# Fitting a helical minibinder to FliT

How do you grip a helical surface that mixes many carboxylates with exposed aliphatic and aromatic side chains? Charged groups lose favorable contact with water when buried, while nonpolar ones need a close fit. That is the problem posed by this site on the flagellar protein FliT from Pseudomonadaceae.

Target sequence: MTEEKEKKELIPGSAALGMSHWQCIDLMERAEDTLESVISSLTYLIHQERQKAQPDAALIAEWEALDDVVFNLDHSGLLDADVETYQRVISTYQQRNKELNEVVNRYMAAAKD

Starting binder, 79 residues: SEAEAIDAELVEAKEQAGREFIQALADYIEQSAEVLADGDIDPLEAEFRLKVLGQTLFHYGQQFTHAARRVYFFRLEQQ

The two are predicted to dock like this:
């Protein structure tokens, strides 16, 4: 008798961790929302720095490099990602998002001249 | 039944997100054309506006995907 295949898991590794489909959906959406917020902050910051009389090219390059990483992750890098990857994305980029939001607030205050 | 009521709510949320996504696409097409037609706009400002418009469209696509996933997995749970 052929042994029945395991139930398909929504996220690789989720079945072994006993995650419900709803827990998997929450994990994916939190990661995606976090990445979207980081991308939005970077778009604003790069634009504001480019508008300065003396733009800091090294800072723009740093932000553009992060934007490229996060954009690729948000648009393709989470395809077939496992639970560990989603968790790492959330923990890493929630912290980055906090840091970027503080910078955004400073740029917004400076731009109101 | 309760399951049928929940399914209907999730389907309606997906349909609403779909209508919003379609509208976001229409807005993207119209507003990007306005940016491109502005002969006096600074190129960096145009690039920024087009990028923000694209991000807005992407956001609505993501929201539709989230709603569609909920319908799919609710129905899977009912099997």
């Amino acid at each position: 008798m052929t042994e029945e295949k395991e139930k398909k898991e929504l996220i690789p590794g989720s079945a072994a961790l006993g995650m419900s489909h709803w827990q998997c959906i929450d994990l994916m959406e939190r990661a995606e929302d976090t990445l979207e917020s980081v991308i939005s902050s970077l778009t604003y910051l790069i634009h504001q720095e480019r508008q300065k009389a003396q733009p800091d090219a090294a800072l723009i390059a740093e932000w553009e490099a992060l934007d490229d990483v996060v954009f690729n992750l948000d648009h393709s890098g989470l395809l077939d990602a496992d639970v560990e990857t989603y968790q790492r994305v959330i923990s890493t980029y929630q912290q980055r998002n906090k840091e970027l939001n503080e910078v955004v607030n400073r740029y917004m205050a400076a731009a109101k001249d | 039944s309760e399951a049928e009521a929940i399914d209907a709510e999730l389907v309606e949320a997906k349909e609403q997100a779909g209508r919003e996504f379609i509208q976001a696409l229409a807005d993207y097409i119209e507003q990007s054309a306005e940016v491109l037609a502005d002969g006096d706009i600074d190129p960096l400002e145009a690039e920024f506006r087009l990028k923000v418009l694209g991000q807005t469209l992407f956001h609505y696509g993501q929201q539709f995907t989230h709603a569609a996933r909920r319908v799919y997995f609710f129905r899977l749970e009912q099997q």

Every structure and change in binding here is computed, not measured. Each mutant is compared with the baseline, the best design so far. All mutations are in the binder's second helix, which faces the target.

## Phenylalanine 48 to valine, lysine 51 to leucine

Binder Phe48 rests against target Thr43 and His47, while Lys51 touches Thr43 and pairs with target Asp67. This combination seems highly unfavorable to predicted binding. No reliable pose emerges, perhaps because both an aromatic face and a salt bridge are removed.

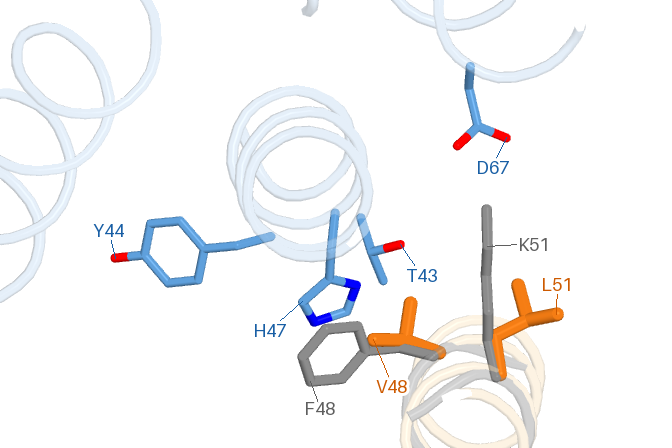
Val48 and Leu51 laid onto the baseline pose near target Thr43, His47 and Asp67, with old side chains gray, new ones orange and target residues blue. These views use one predicted model apiece and draw its polar contacts as dashes; only those that persist from model to model count as bonds in the text.

## Phenylalanine 74 to tryptophan, leucine 76 to tyrosine

Binder Phe74 lies against target Trp22, and Leu76 grazes target His21. With these mutations, the target is predicted to find a looser partner. Neither new ring holds a steady contact, and binder Arg69 loses its salt bridge to target Glu32. Extra packing by binder His66 apparently cannot compensate.

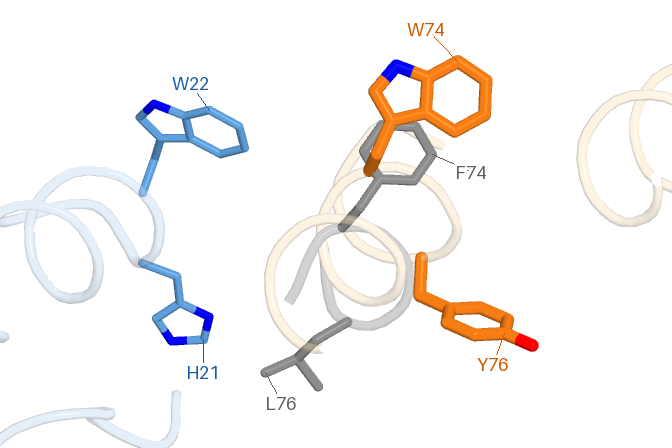
Trp74 and Tyr76 with target His21 and Trp22.

## Phenylalanine 58 to leucine, histidine 66 to lysine

Binder Phe58 covers target Asp74 and His75; His66 touches target Glu29 and hydrogen-bonds to Glu32. This pair weakens predicted affinity. Leu58 keeps only His75, and Lys66 trades the hydrogen bond for a salt bridge to target Asp33, which may not repay the lost contacts.

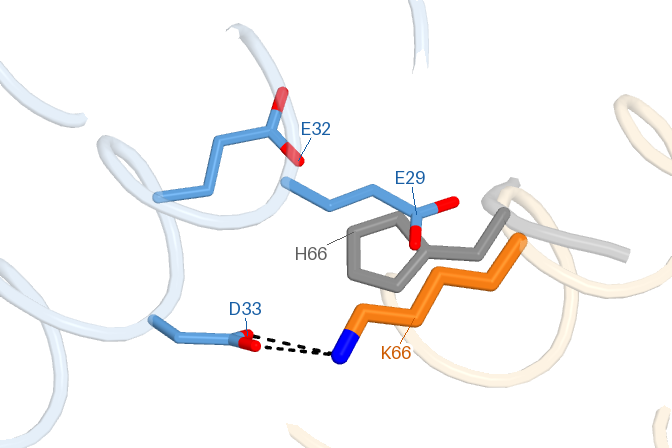
Lys66 with target Glu29, Glu32 and Asp33.

## Glutamine 55 to proline, phenylalanine 58 to leucine, glutamate 77 to leucine

Binder Gln55 touches target Ile39 and hydrogen-bonds to Thr43, Phe58 covers target Asp74 and His75, and Glu77 brushes target His21 and Trp22. Predicted affinity is far below the baseline's. The placement becomes uncertain; proline, which disrupts helical hydrogen bonding, is the obvious suspect.

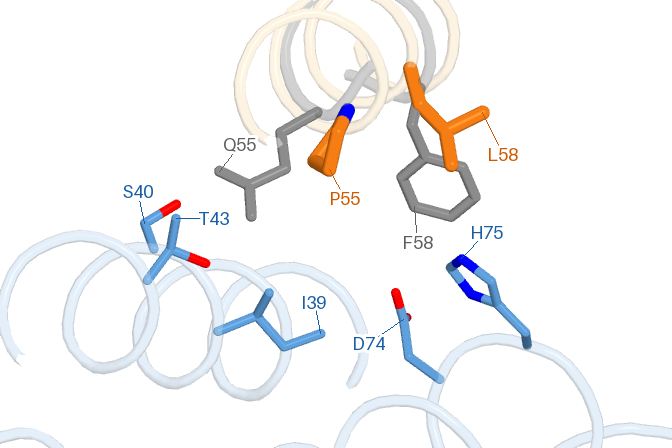
Pro55 and Leu58 with target Ile39, Thr43, Asp74 and His75.

## Phenylalanine 58 to histidine, histidine 66 to serine

Again, binder Phe58 meets target Asp74 and His75, and His66 meets target Glu29 and Glu32. So how does this mutant compare? It is predicted to bind much tighter, and becomes the baseline.

His58 keeps the ring contacts and adds a hydrogen bond to Asp74, while Ser66 hydrogen-bonds to Glu29. Binder Gln62 also bonds to Asp74, binder Leu10 reaches target Trp22, and Arg69 settles against target Ile25. Neutral donors plausibly suit these carboxylates because they cost less to bury than charges, though the mutations' shares cannot be separated.

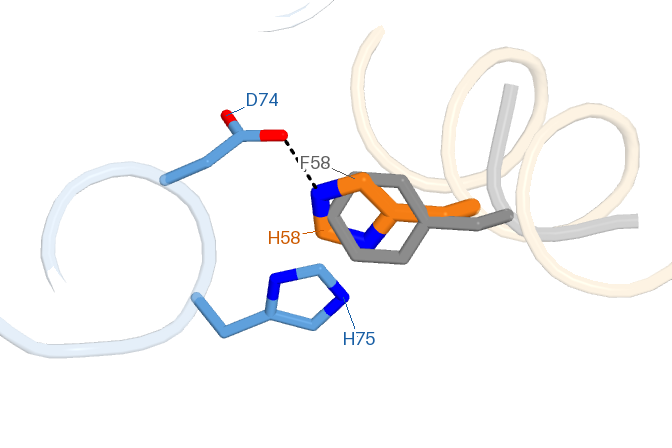
His58 with target Asp74 and His75.

## Leucine 44 to valine, glutamine 55 to alanine, arginine 69 to glutamate

Binder Leu44 leans on target Arg50, Gln55 meets target Ile39 and Thr43, and Arg69 lies across target Ile25 and Met28. Affinity is estimated to be much lower than the baseline's, with no dependable pose. Shorter side chains probably leave gaps, and Glu69 brings negative charge to an acidic surface.

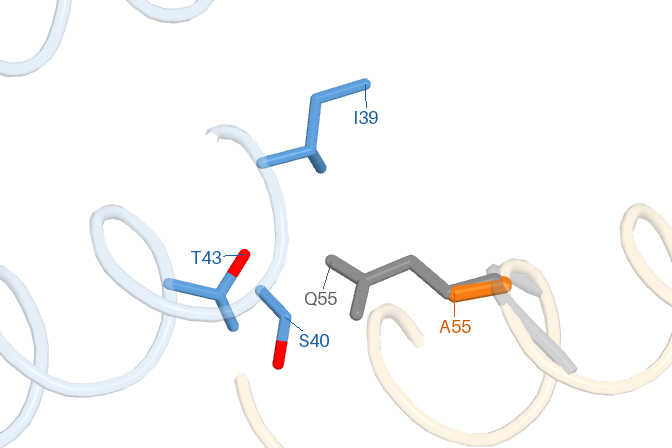
Ala55 laid onto the baseline pose near target Ile39 and Thr43.

## Valine 52 to tryptophan, glutamate 77 to isoleucine

Binder Val52 skims target Thr43, and Glu77 now hydrogen-bonds to target His21. The pair appears strongly unfavorable to predicted binding. Trp52 gains contact with target Ser40 and Thr43, but Ile77 cannot make the hydrogen bond, and binder Arg69 leaves target Ile25. Those losses may outweigh the added packing.

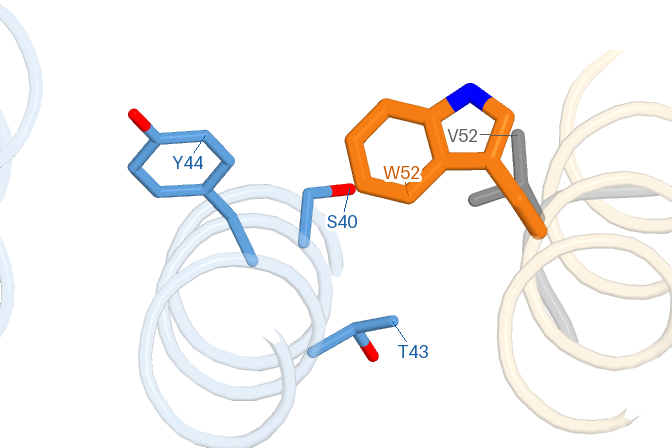
Trp52 with target Ser40, Thr43 and Tyr44.

## Phenylalanine 48 to histidine, arginine 69 to tryptophan

Binder Phe48 sits against target Thr43 and His47, and Arg69 against target Ile25 and Met28. Build these in, and the target should find a far looser partner, with no trustworthy modelled pose. Histidine may be too polar here, or tryptophan too rigid to replace arginine's flexible chain.

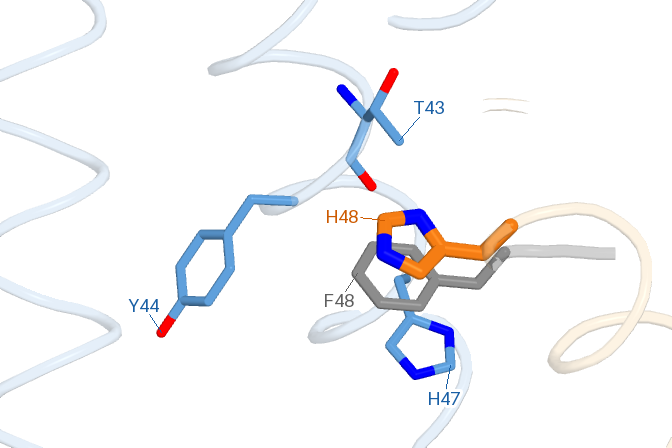
His48 laid onto the baseline pose near target Thr43, Tyr44 and His47.

## Glutamine 55 to arginine, arginine 70 to lysine

Binder Gln55 meets target Ile39 and Thr43. Arg70 touches target Trp22 and Ile25 and pairs with Asp26 and Glu29. These mutations sharply weaken predicted affinity. Arg55 adds a salt bridge to target Asp67, but Lys70 loses Asp26, and binder Lys51 ends up near target Arg50. Repulsion and the loss of arginine's broad charged head could both contribute.

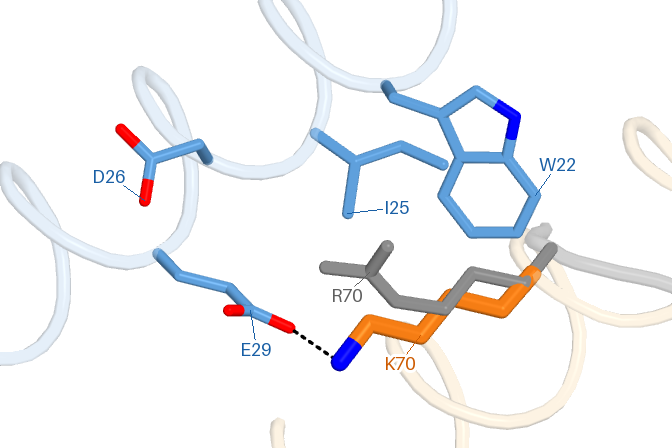
Lys70 with target Trp22, Ile25, Asp26 and Glu29.

## Proline 43 to aspartate, glutamine 55 to leucine, glutamate 77 to aspartate

Binder Pro43 has no lasting target contact, Gln55 touches target Ile39 and hydrogen-bonds to Thr43, and Glu77 bonds to target His21. Predicted affinity is higher than the baseline's, so all three mutations carry forward.

Leu55 nestles among target Ile39, Thr43 and Phe71, while binder Lys51 now hydrogen-bonds to Thr43 and touches Phe71. Asp77 keeps the His21 bond, and Asp43 makes no steady contact. Better hydrophobic packing is the likeliest explanation, although Leu55 is not tested alone.

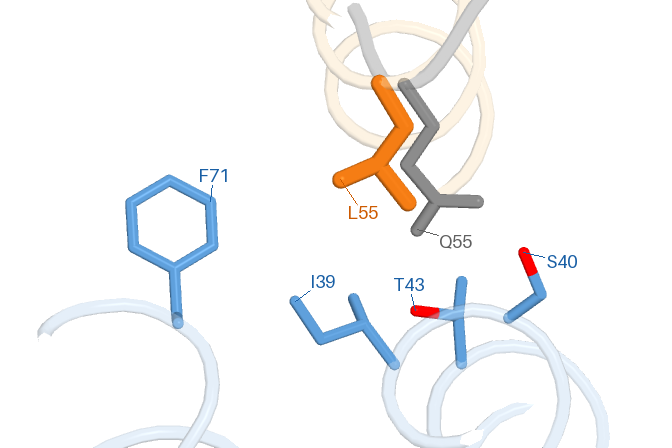
Leu55 with target Ile39, Thr43 and Phe71.

## Glutamate 45 to lysine, arginine 69 to alanine

Binder Glu45 hydrogen-bonds to target His47, and Arg69 covers target Ile25 and Met28. Against the baseline, this mutant is predicted to bind far more weakly. It finds no convincing pose, plausibly because lysine cannot accept the hydrogen bond and alanine cannot reach the nonpolar patch.

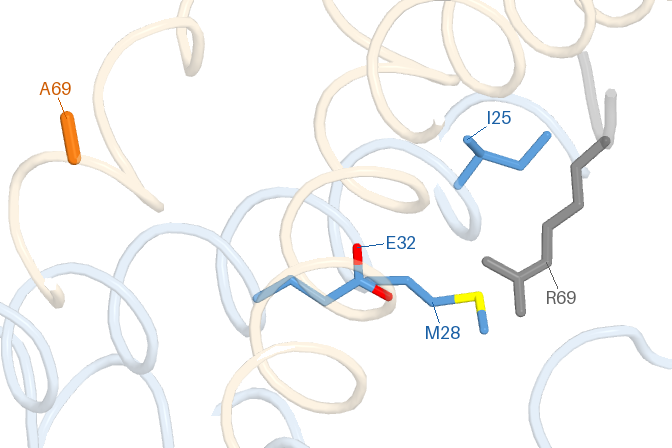
Ala69 laid onto the baseline pose near target Ile25, Met28 and Glu32.

## Serine 66 to arginine, aspartate 77 to tyrosine

Binder Ser66 hydrogen-bonds to target Glu29, and Asp77 to target His21. Estimated affinity falls well below the baseline's. Arg66 forms salt bridges with target Glu32 and Asp33, but Tyr77 only brushes His21. Binder Leu10 also loses target Trp22, and Arg70 loses target Asp26, suggesting that the new pairings come at their neighbors' expense.

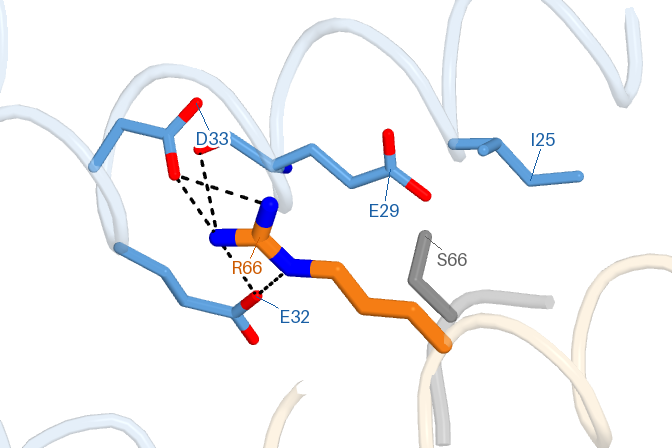
Arg66 with target Glu29, Glu32 and Asp33.

## Glutamate 47 to tryptophan, leucine 55 to asparagine

Binder Glu47 pairs with target Arg50, and Leu55 sits among target Ile39, Thr43 and Phe71. The combination looks very unfavorable to predicted binding, and the pose is unresolved. Removing a salt bridge while putting an amide against nonpolar groups could explain this.

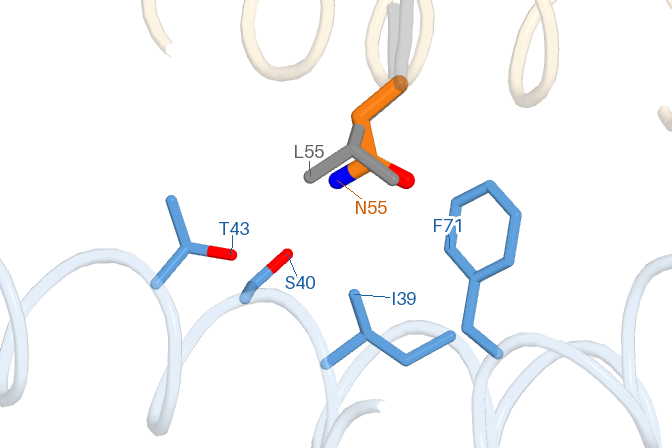
Asn55 laid onto the baseline pose near target Ile39, Thr43 and Phe71.

## Arginine 69 to glutamine, arginine 70 to phenylalanine, phenylalanine 73 to valine

Together these binder residues cover target Leu10, His21, Trp22, Ile25 and Met28, with Arg70 also pairing with target Asp26 and Glu29. With all three replaced, the target is predicted to find a much looser partner. No reliable pose remains, probably because Phe70 cannot form salt bridges and the other replacements offer less surface.

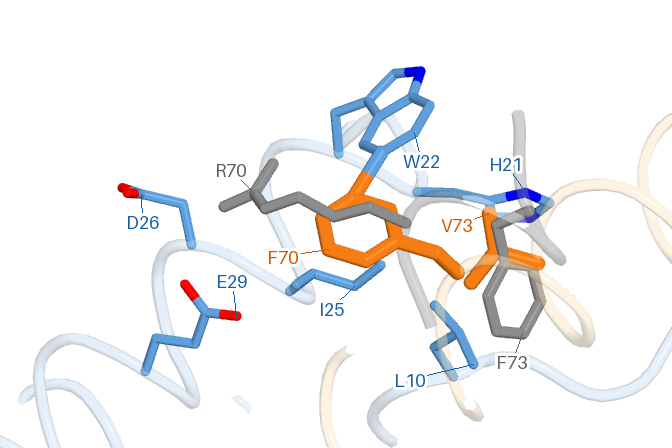
Phe70 and Val73 with target Leu10, His21, Trp22, Ile25, Asp26 and Glu29.

## Arginine 70 to lysine, aspartate 77 to tyrosine

Binder Arg70 bridges target Asp26 and Glu29, and Asp77 bonds to target His21. This pair greatly weakens predicted affinity and leaves the placement uncertain. Each mutation lost a polar contact in an earlier mutant, so those losses may combine here.

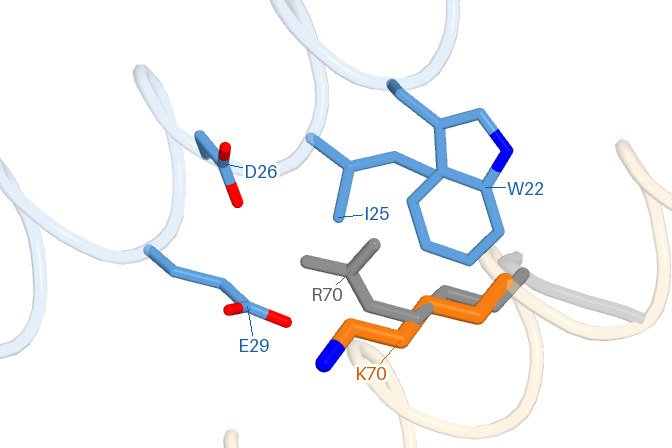
Lys70 with target Trp22, Ile25, Asp26 and Glu29.

## Leucine 44 to phenylalanine, phenylalanine 48 to tyrosine, glutamine 62 to serine

Binder Leu44 touches target Arg50, Phe48 meets target Thr43 and His47, and Gln62 touches target Glu32 and bonds to Asp74. Predicted affinity is far lower. The binder shifts: Phe44 meets target Tyr44 and His47, Tyr48 meets target Tyr44, Val104 and Met108, and Ser62 loses the Asp74 bond. The larger side chains may not fit the original arrangement.

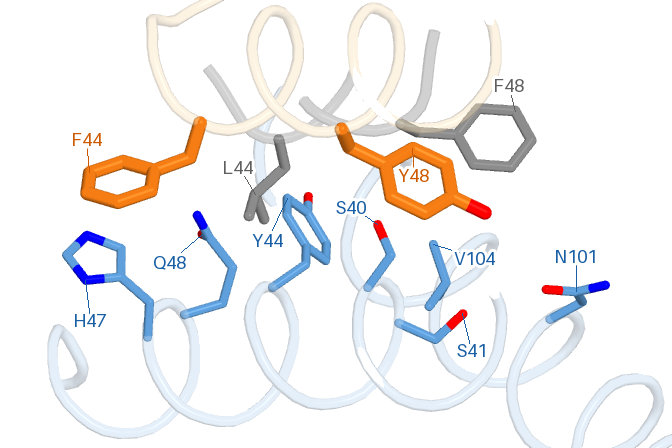
Phe44 and Tyr48 near target Tyr44, His47 and Val104, with the old binder laid onto the new pose.

## Leucine 55 to isoleucine, histidine 58 to glycine, arginine 69 to glycine

Binder Leu55 contacts target Ile39, Thr43 and Phe71; His58, target Asp74 and His75; and Arg69, target Ile25 and Met28. This mutant is expected to bind much more weakly, with no settled pose. The glycines remove contacts and probably loosen the helix, so little can be said about isoleucine.

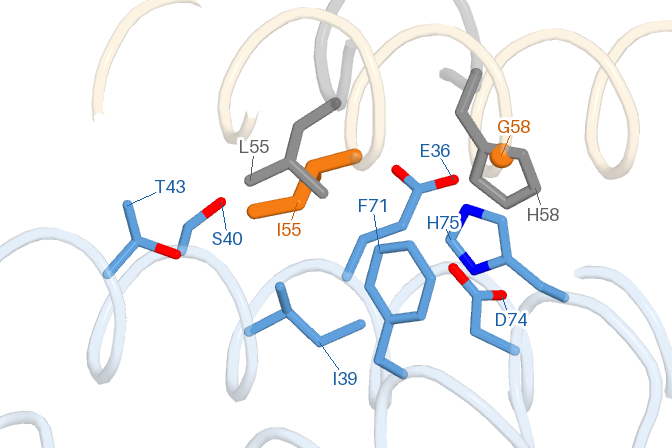
Ile55 and Gly58 laid onto the baseline pose near target Ile39, Phe71, Asp74 and His75.

## Glutamate 45 to leucine, phenylalanine 48 to tyrosine, aspartate 77 to arginine

Binder Glu45 and Phe48 meet target His47, and Asp77 bonds to target His21. Affinity is estimated to be far lower, and no credible pose emerges. Losing the carboxylate partners of both histidines is a plausible cause.

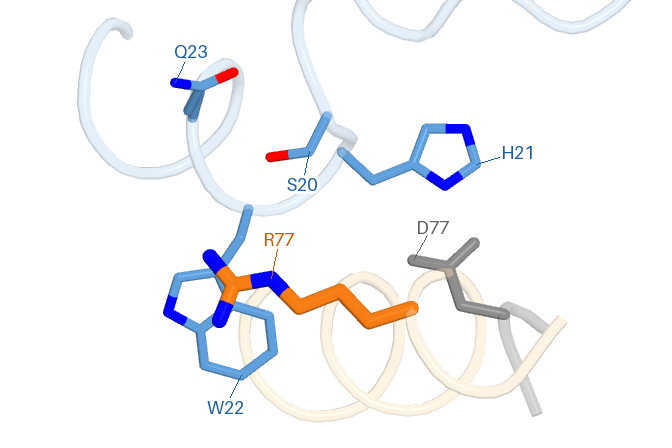
Arg77 laid onto the baseline pose near target His21 and Trp22.

## Lysine 51 to arginine, leucine 55 to serine

Binder Lys51 bonds to target Thr43 and pairs with Asp67, while Leu55 meets target Ile39, Thr43 and Phe71. These mutations seem strongly unfavorable to predicted binding. Arg51 keeps the salt bridge but loses the hydrogen bond, and Ser55 merely grazes Ile39, probably leaving the hydrophobic patch uncovered.

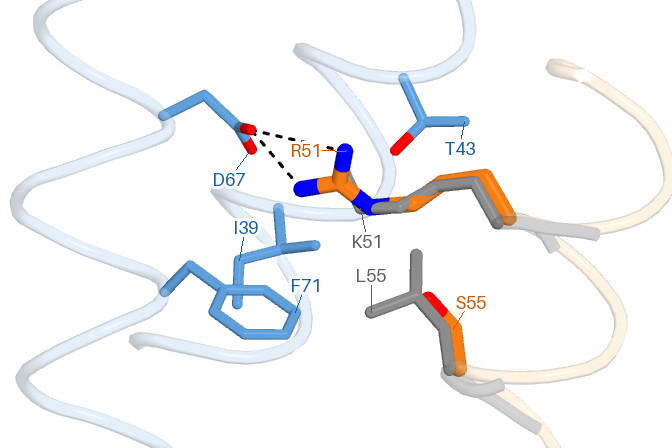
Arg51 and Ser55 with target Ile39, Thr43, Asp67 and Phe71.

## What this target wants

The best design carries Asp43, Leu55, His58, Ser66 and Asp77. It has a confidently modelled interface and is predicted to bind far better than the start.

Final sequence: SEAEAIDAELVEAKEQAGREFIQALADYIEQSAEVLADGDIDDLEAEFRLKVLGLTLHHYGQQFTSAARRVYFFRLDQQ

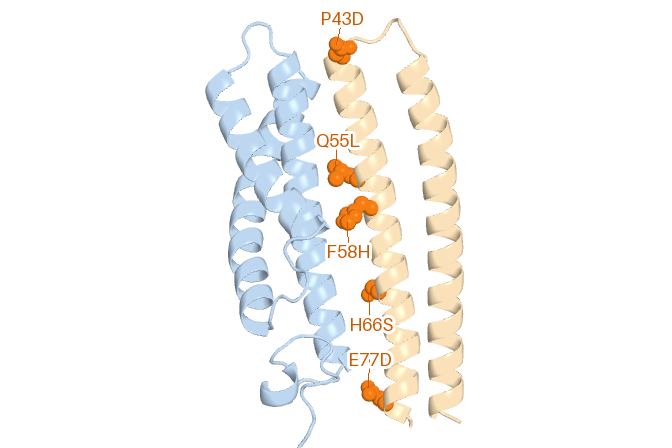
The final complex, with the target pale blue, the binder pale orange and the changed side chains as orange spheres.

Since every mutant combines mutations, preferences at single positions are inferences. Along the middle of the helix, the predictions favor leucine at binder position 55, against target Ile39, Thr43 and Phe71. Beyond it they favor hydrogen-bond donors facing the target's acids: His58 and Gln62 for Asp74, His59 for Glu36, and Ser66 for Glu29.

At one end, they favor keeping binder Leu44 and Glu47 at target Arg50, Glu45 and Phe48 at target His47, and Lys51 at target Asp67. At the other, binder Arg69, Phe73 and Phe74 cover the patch around target Trp22 and Ile25, Arg70 bridges target Asp26 and Glu29, and a carboxylate at 77 meets target His21.

The predictions discourage proline or glycine in the middle of the helix, small or polar replacements for Leu55, and extra aromatic bulk at the edges. They also warn against adding positive charge simply because the site is acidic: mutants with new salt bridges from positions 55 or 66 all have weaker predicted binding.